Biochemist: Which surface of the endoribonuclease YbeY, from Gammaproteobacteria, does this 69-residue minibinder cover?

Target: MLNLCLINNSKGFYTPQNKTFKSWLNFLKSNENFEINIVLENKDKMREYNHKYRNKKKFTDVLSFPYDGHQPKGILILGDIIMCPEAIYDKANKYSFSIKNCWAHMTIHSTLHLLGYKHDEERDRFLMEKKEIELLGQLGVQNPYLYNVS

Starting binder: MFEHVDEAEARRLLAEHGGDPQPTMEALVESVYREAGPLPEEEARKAALRIKMALIELGMEAGQVEPRV

Predicted starting complex, target first:
Amino acid sequence: MLNLCLINNSKGFYTPQNKTFKSWLNFLKSNENFEINIVLENKDKMREYNHKYRNKKKFTDVLSFPYDGHQPKGILILGDIIMCPEAIYDKANKYSFSIKNCWAHMTIHSTLHLLGYKHDEERDRFLMEKKEIELLGQLGVQNPYLYNVS
Amino acid sequence: MFEHVDEAEARRLLAEHGGDPQPTMEALVESVYREAGPLPEEEARKAALRIKMALIELGMEAGQVEPRV
């Protein structure tokens, strides 16, 4: 079961509901009790977090904080995700993705980081992107990397 | 109230717990439950998350793991 806590501190842009996030993360359905926290913030707050924790002066669309502390019995705490609805809206427009498909991709991407996936090296990036494509395909969302040139 | 954590109190609790953010967060959450009384599970989870986010803003998040993008 996935226990998802959602706090929306953002304004002005589409934001998914808790049940929508859970539907995109249905691949976590298992005997485990997963916990994920999602916080939605505007660009100013994202810039502040990105500067503070990654020493970057610009904002990002998402920040994933994997949990590496003590796990309670019977619960698997994955961590926290901070997402920026305006940045996701801008990304969707830039690449001509549907807003909801872009959200689904960013939600899966961020959650895979909480599960230990990386993209620092080419091999790691290939494995993470392959997993993203697989999970998005189960949702009927087309491969987001067909037009992505990073 | 839950949107603001007293920075001075958070820093004092952090020092009291040897610089460990996890017991600091737990102490702050416990004080919320003590003052507010029993909360529905969802409201309790949100209160705890708001305290965690406030500690993140103060640079007091547990662990040394850099966040991923």

Structural biologist: Its third helix lies across YbeY's strands and a tyrosine-bearing helix, while its tail reaches a group of histidines. All structures and outcomes here are computed predictions, not measurements.

Biochemist: The starting binder is our first reference. Its Glu26, in helix 2, has no lasting target contact. Say we engineer in Glu26Ala: gain, loss, or no real change?

Structural biologist: A predicted gain, so this becomes the reference. Ala26 makes no contact either, though binder Met53 picks up target Asp80, and binder Met60 target Lys52. Any benefit is probably indirect.

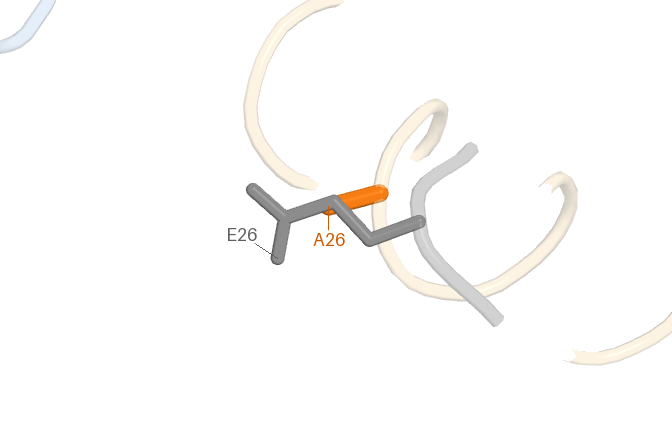
Glu26Ala, with the old side chain gray and the new orange; target residues, otherwise blue, are too distant to draw. The close-ups each come from a single predicted structure, whose polar contacts are dashed; the text follows the consensus of the predictions, so the two can differ.

Biochemist: Binder Gly59, in helix 3, also lacks a steady partner. Judge Gly59Ala: does binding drop?

Structural biologist: No, predicted binding climbs sharply, and the change is kept. Ala59 stays off the target, but binder Val29 gains target Tyr67, Pro72 and Ile77 as a few contacts elsewhere lapse. Alanine may steady the helix better than flexible glycine.

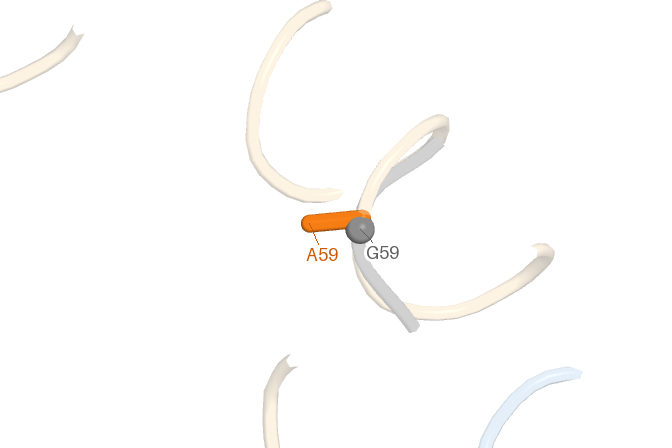
Gly59Ala, with no target residue near enough to draw.

Biochemist: In the binder's tail, Glu66 rests against target Tyr53. Suppose Glu66Arg is introduced: what happens?

Structural biologist: Little change is predicted, so the reference stays. Arginine only grazes target Tyr53 and Phe65, suggesting that charge matters little here.

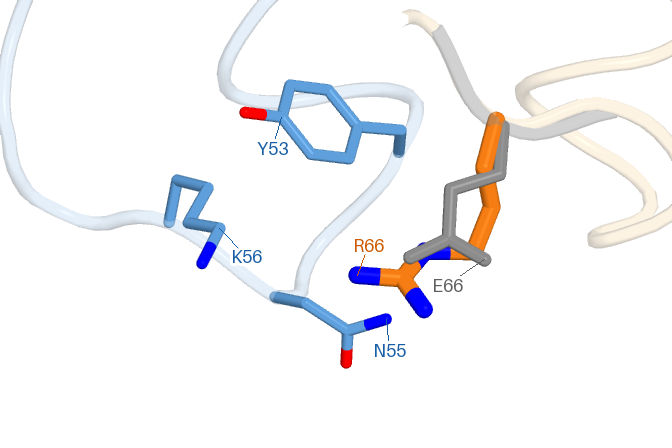
Glu66Arg beside target Tyr53, Asn55 and Lys56.

Biochemist: The backbone of binder Val69 hydrogen-bonds to target His109. Does Val69Ile tighten or loosen the modelled complex?

Structural biologist: Neither, so valine stays. Isoleucine meets target Thr60 and Leu63 and adds backbone bonds to target His113 and His119, yet these bring no clear advantage.

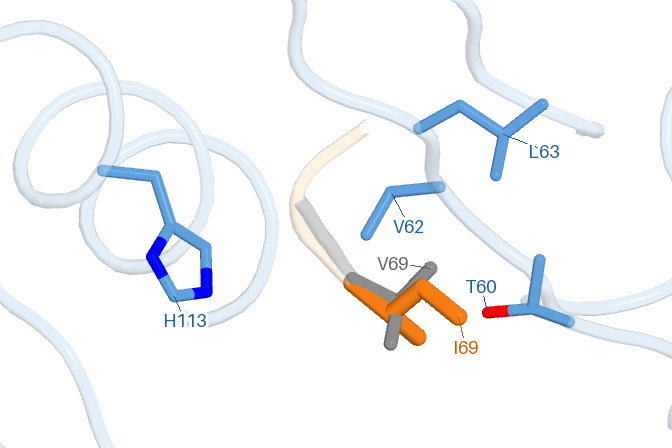
Val69Ile with target Thr60, Val62, Leu63 and His113.

Biochemist: Binder Arg68 lies against target Pro66 and His113 and pairs backbones with target Ser64. Is Arg68Gln a gain-of-affinity change?

Structural biologist: No, predicted affinity is about the same, and the reference stands. Glutamine preserves all those contacts, so the positive charge seems dispensable.

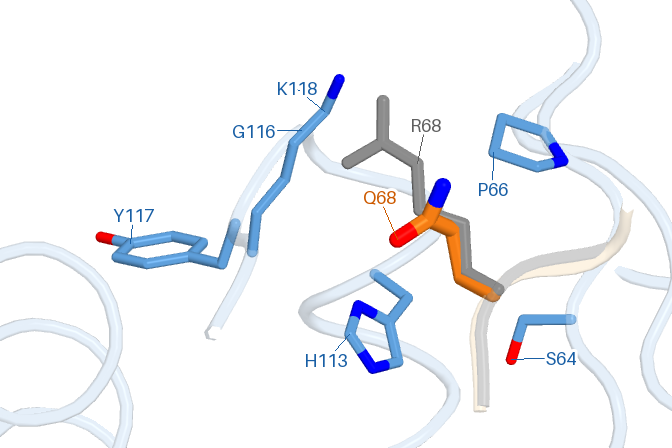
Arg68Gln near target Ser64, Pro66, His113 and Lys118.

Biochemist: The binder's Glu35, in helix 2, has no persistent target contact. Does Glu35Gln weaken or strengthen the association?

Structural biologist: It does neither in the model, and isn't kept. Glutamine finds no partner either, which probably explains the indifference.

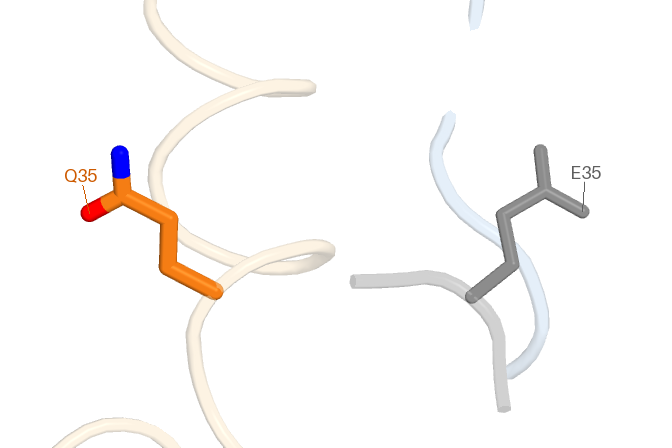
Glu35Gln, with the old binder overlaid on the new pose and no target residue close enough to draw.

Biochemist: Leu49, in binder helix 3, nestles among target Cys5, Ile7, Asn37 and Val39. Say we make Leu49Ser: gain, loss, or no real change?

Structural biologist: A predicted loss, so leucine stays. Serine hydrogen-bonds to target Asn37 but gives up the packing, and binder Lys46 and Lys52 lose packing too. This largely nonpolar patch on the strands seems to need more hydrophobic cover.

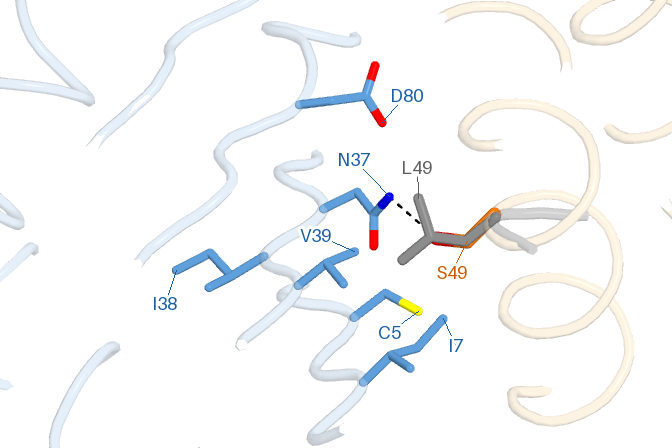
Leu49Ser facing target Cys5, Ile7, Asn37 and Val39.

Biochemist: Binder Glu61, in helix 3, just brushes target Lys52. Judge the Glu61Arg mutant: does binding drop?

Structural biologist: No, predicted binding holds steady, and so does the reference. Arginine has no stable partner, and binder Glu57 loses its hydrogen bond to target Tyr49 without evident cost. The position looks peripheral.

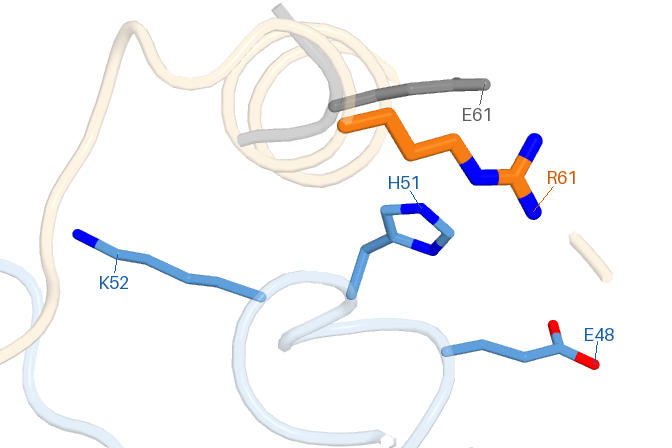
Glu61Arg near target Glu48, His51 and Lys52.

Biochemist: Tyr33, in binder helix 2, hydrogen-bonds to target Glu35 and presses against it and target Pro72, Ile75 and Ile77. What would Tyr33Arg do to binding?

Structural biologist: It is predicted to improve greatly, making this the reference. Arg33 has no steady contact, and binder Val29 loses its partners. Instead, binder Gln22 engages target Pro66 and Tyr67, and binder Thr24 meets target Ile77. Removing the ring may let this region settle differently, though the contacts don't explain so large a gain.

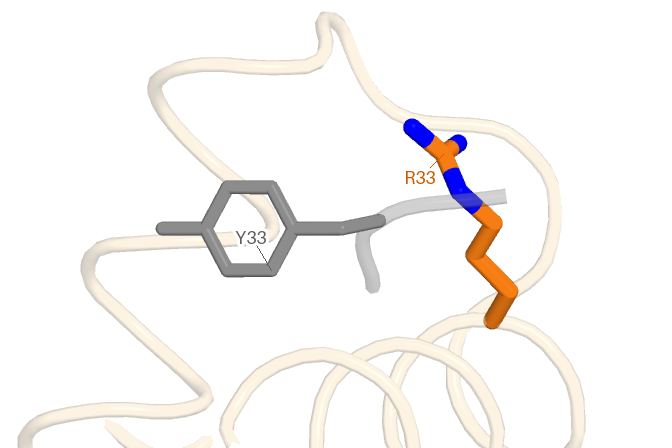
Tyr33Arg, with the old binder overlaid on the new pose and no target residue within drawing range.

Biochemist: Met53, in binder helix 3, sits on target Val39 and Ile82. Does Met53Lys tighten or loosen the modelled complex?

Structural biologist: It loosens it greatly, so methionine stays. Lysine keeps target Val39 and forms a salt bridge with target Glu41, but loses Ile82 and approaches the target's positive Lys45. Lost hydrophobic contact and repulsion probably outweigh the bridge.

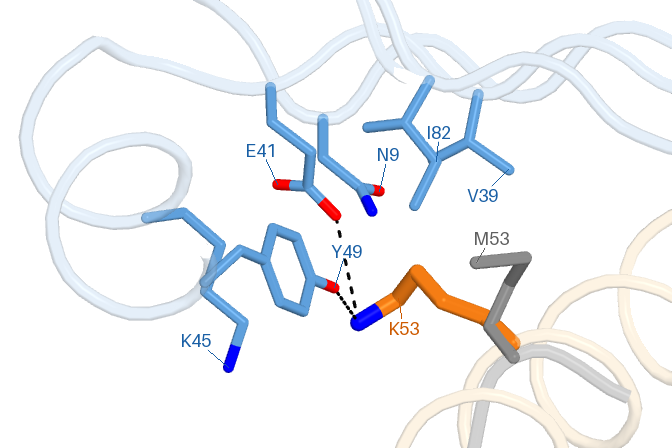
Met53Lys among target Val39, Glu41, Lys45 and Ile82.

Biochemist: Gln22, in a binder loop, hydrogen-bonds to the backbone of target Pro66 and leans on target Tyr67. Does Gln22Phe gain affinity?

Structural biologist: No, computed affinity is essentially unchanged, and glutamine stays. Phenylalanine only skims target Phe65 and Tyr67, so the hydrogen bond appears nonessential.

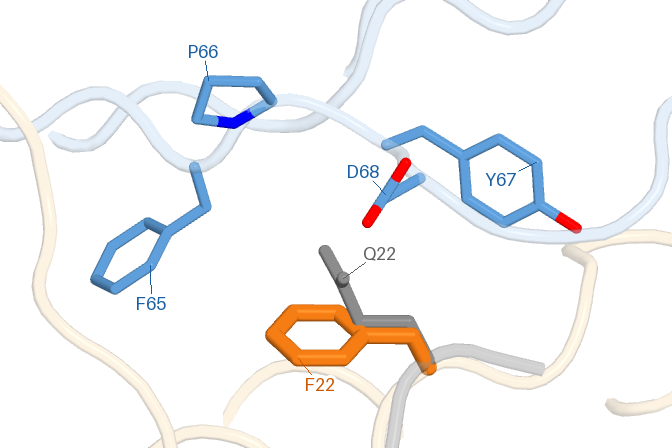
Gln22Phe beside target Phe65, Pro66, Tyr67 and Asp68.

Biochemist: Binder Arg68 still touches target Ser64, Pro66 and His113. Does Arg68Ala weaken or strengthen the association?

Structural biologist: Neither, by prediction, so the reference stands. Alanine loses target Pro66 but retains His113 and the backbone bond to Ser64. As with glutamine, the main chain seems to do the work.

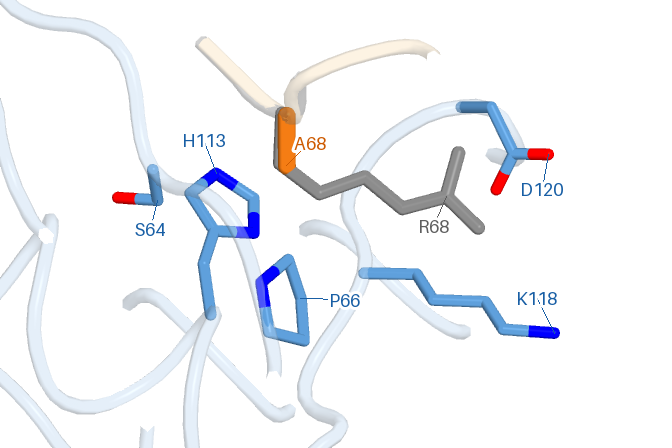
Arg68Ala with target Ser64, Pro66, His113 and Asp120.

Biochemist: Binder Leu49 still covers target Cys5, Ile7, Asn37 and Val39. Say we introduce Leu49Ile: gain, loss, or no real change?

Structural biologist: A loss in the model, so it isn't kept. Isoleucine misses target Val39 while holding the others, and binder Met25 leaves target Cys5. Serine also loses Val39, suggesting that leucine's shape and reach matter alongside hydrophobicity.

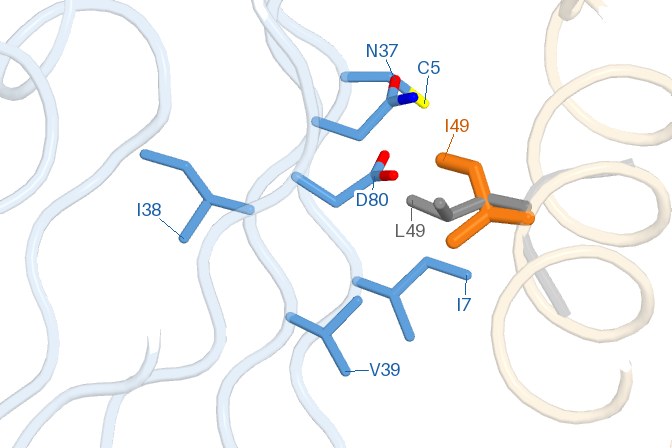
Leu49Ile facing target Cys5, Ile7, Asn37 and Val39.

Biochemist: Back to binder Gln22, with its target partners Pro66 and Tyr67. Judge Gln22Ile: does binding drop?

Structural biologist: Yes, predicted binding drops steeply, and glutamine stays. Isoleucine touches target Tyr67 without the hydrogen bond, while binder Thr24 loses target Ile77, and binder Met25 loses target Cys5 and Glu35. Since phenylalanine manages without that bond, isoleucine's branching near the backbone may be distorting the loop.

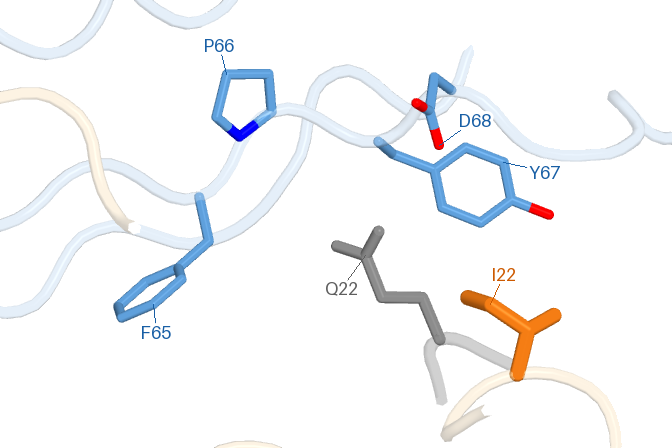
Gln22Ile beside target Phe65, Pro66, Tyr67 and Asp68.

Biochemist: Met60, in binder helix 3, lies against target Tyr49, Tyr53 and Phe65. Suppose we make Met60Leu: what happens?

Structural biologist: Little change is expected, and the reference stays. Leucine keeps those rings and adds target Lys52, so either hydrophobic side chain seems to suit this aromatic patch.

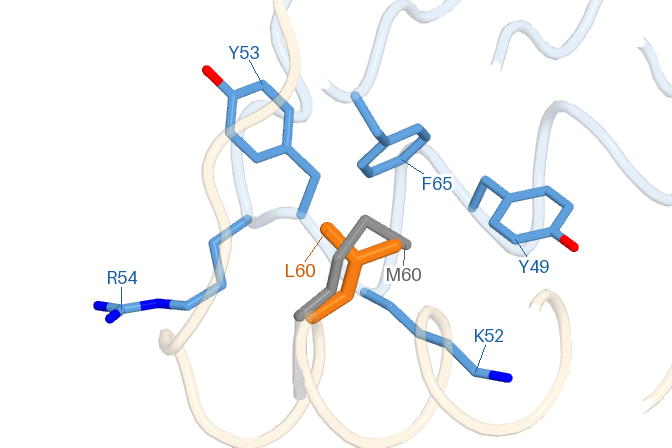
Met60Leu among target Tyr49, Lys52, Tyr53 and Phe65.

Biochemist: Binder Glu61 now rests on target Tyr53. Does Glu61Lys tighten or loosen the complex?

Structural biologist: Neither in the model, so glutamate stays. Like arginine, lysine finds no lasting partner, and binder Glu57 loses its bond to target Tyr49. Charge here again seems unimportant.

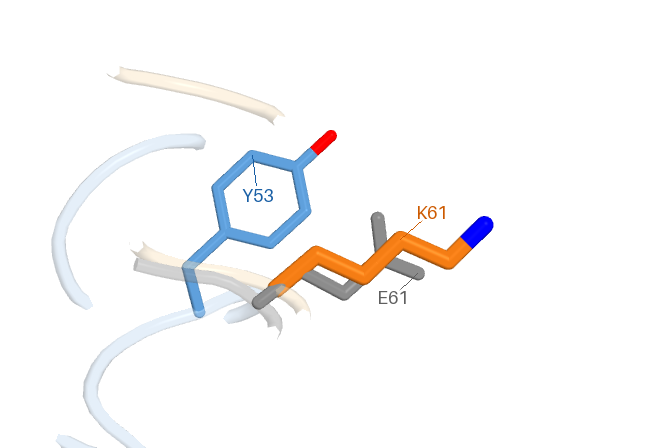
Glu61Lys next to target Tyr53.

Biochemist: Arg45, in binder helix 3, contacts target Cys5. Is Arg45Asp a gain-of-affinity change?

Structural biologist: No, predicted affinity stays level, and arginine remains. Aspartate hardly reaches target Cys5, so that contact probably contributes little.

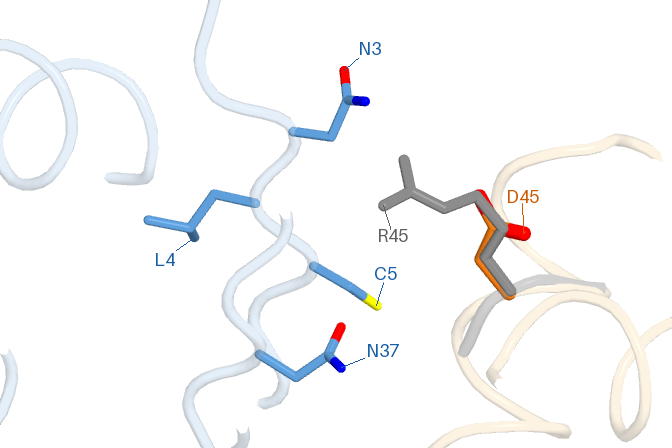
Arg45Asp near target Asn3, Leu4, Cys5 and Asn37.

Biochemist: Neighbouring binder Lys46 lies on target Ile7. Does Lys46Arg weaken or strengthen the association?

Structural biologist: It is predicted to do neither, so lysine stays. Arginine covers the same residue, presumably because both offer a long aliphatic stem.

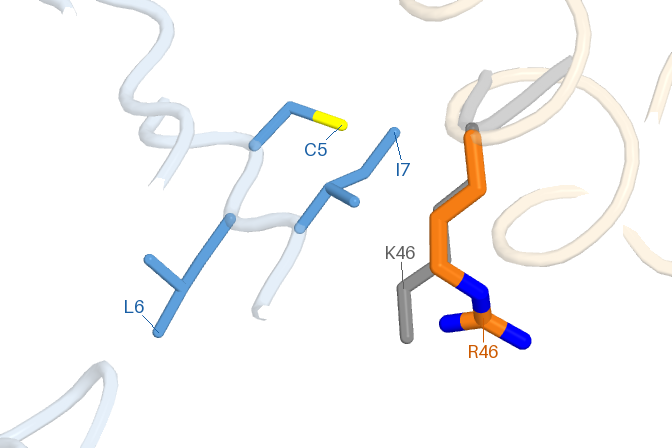
Lys46Arg with target Cys5, Leu6 and Ile7.

Biochemist: Which design is best overall?

Structural biologist: The Glu26Ala/Tyr33Arg/Gly59Ala mutant, predicted to be far better than the start, with a confidently modelled interface.

Its sequence: MFEHVDEAEARRLLAEHGGDPQPTMAALVESVRREAGPLPEEEARKAALRIKMALIELAMEAGQVEPRV

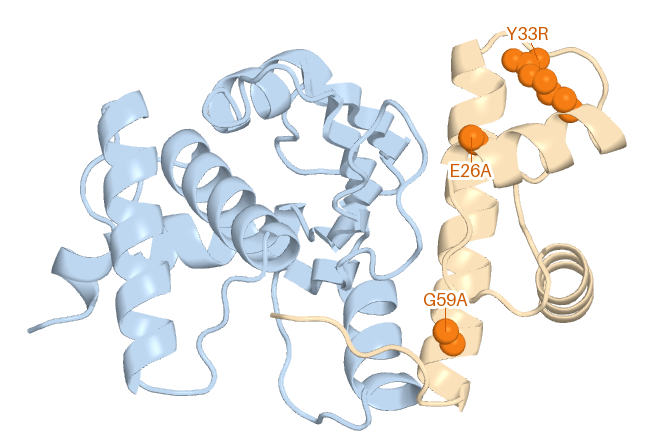
The whole final complex, target pale blue and binder pale orange, with the Glu26Ala/Tyr33Arg/Gly59Ala side chains as orange spheres.

Biochemist: So what does this target want from a binder?

Structural biologist: The predictions favor a hydrophobic face on binder helix 3: leucine at 49 reaching target Val39, methionine at 53 over target Val39 and Ile82, and methionine or leucine at 60 against the aromatic patch. Salt bridges join binder Lys52 to target Asp80 and binder Glu57 to target Lys45, though no mutant tests them. The tail bonds through its backbone to target Ser64 and the histidines, and tolerates varied side chains.

They also favor alanine at binder positions 26 and 59 and arginine at 33, which probably act through shape or positioning, since none holds the target directly. In the binder, they argue against serine or isoleucine at 49, lysine at 53 and isoleucine at 22.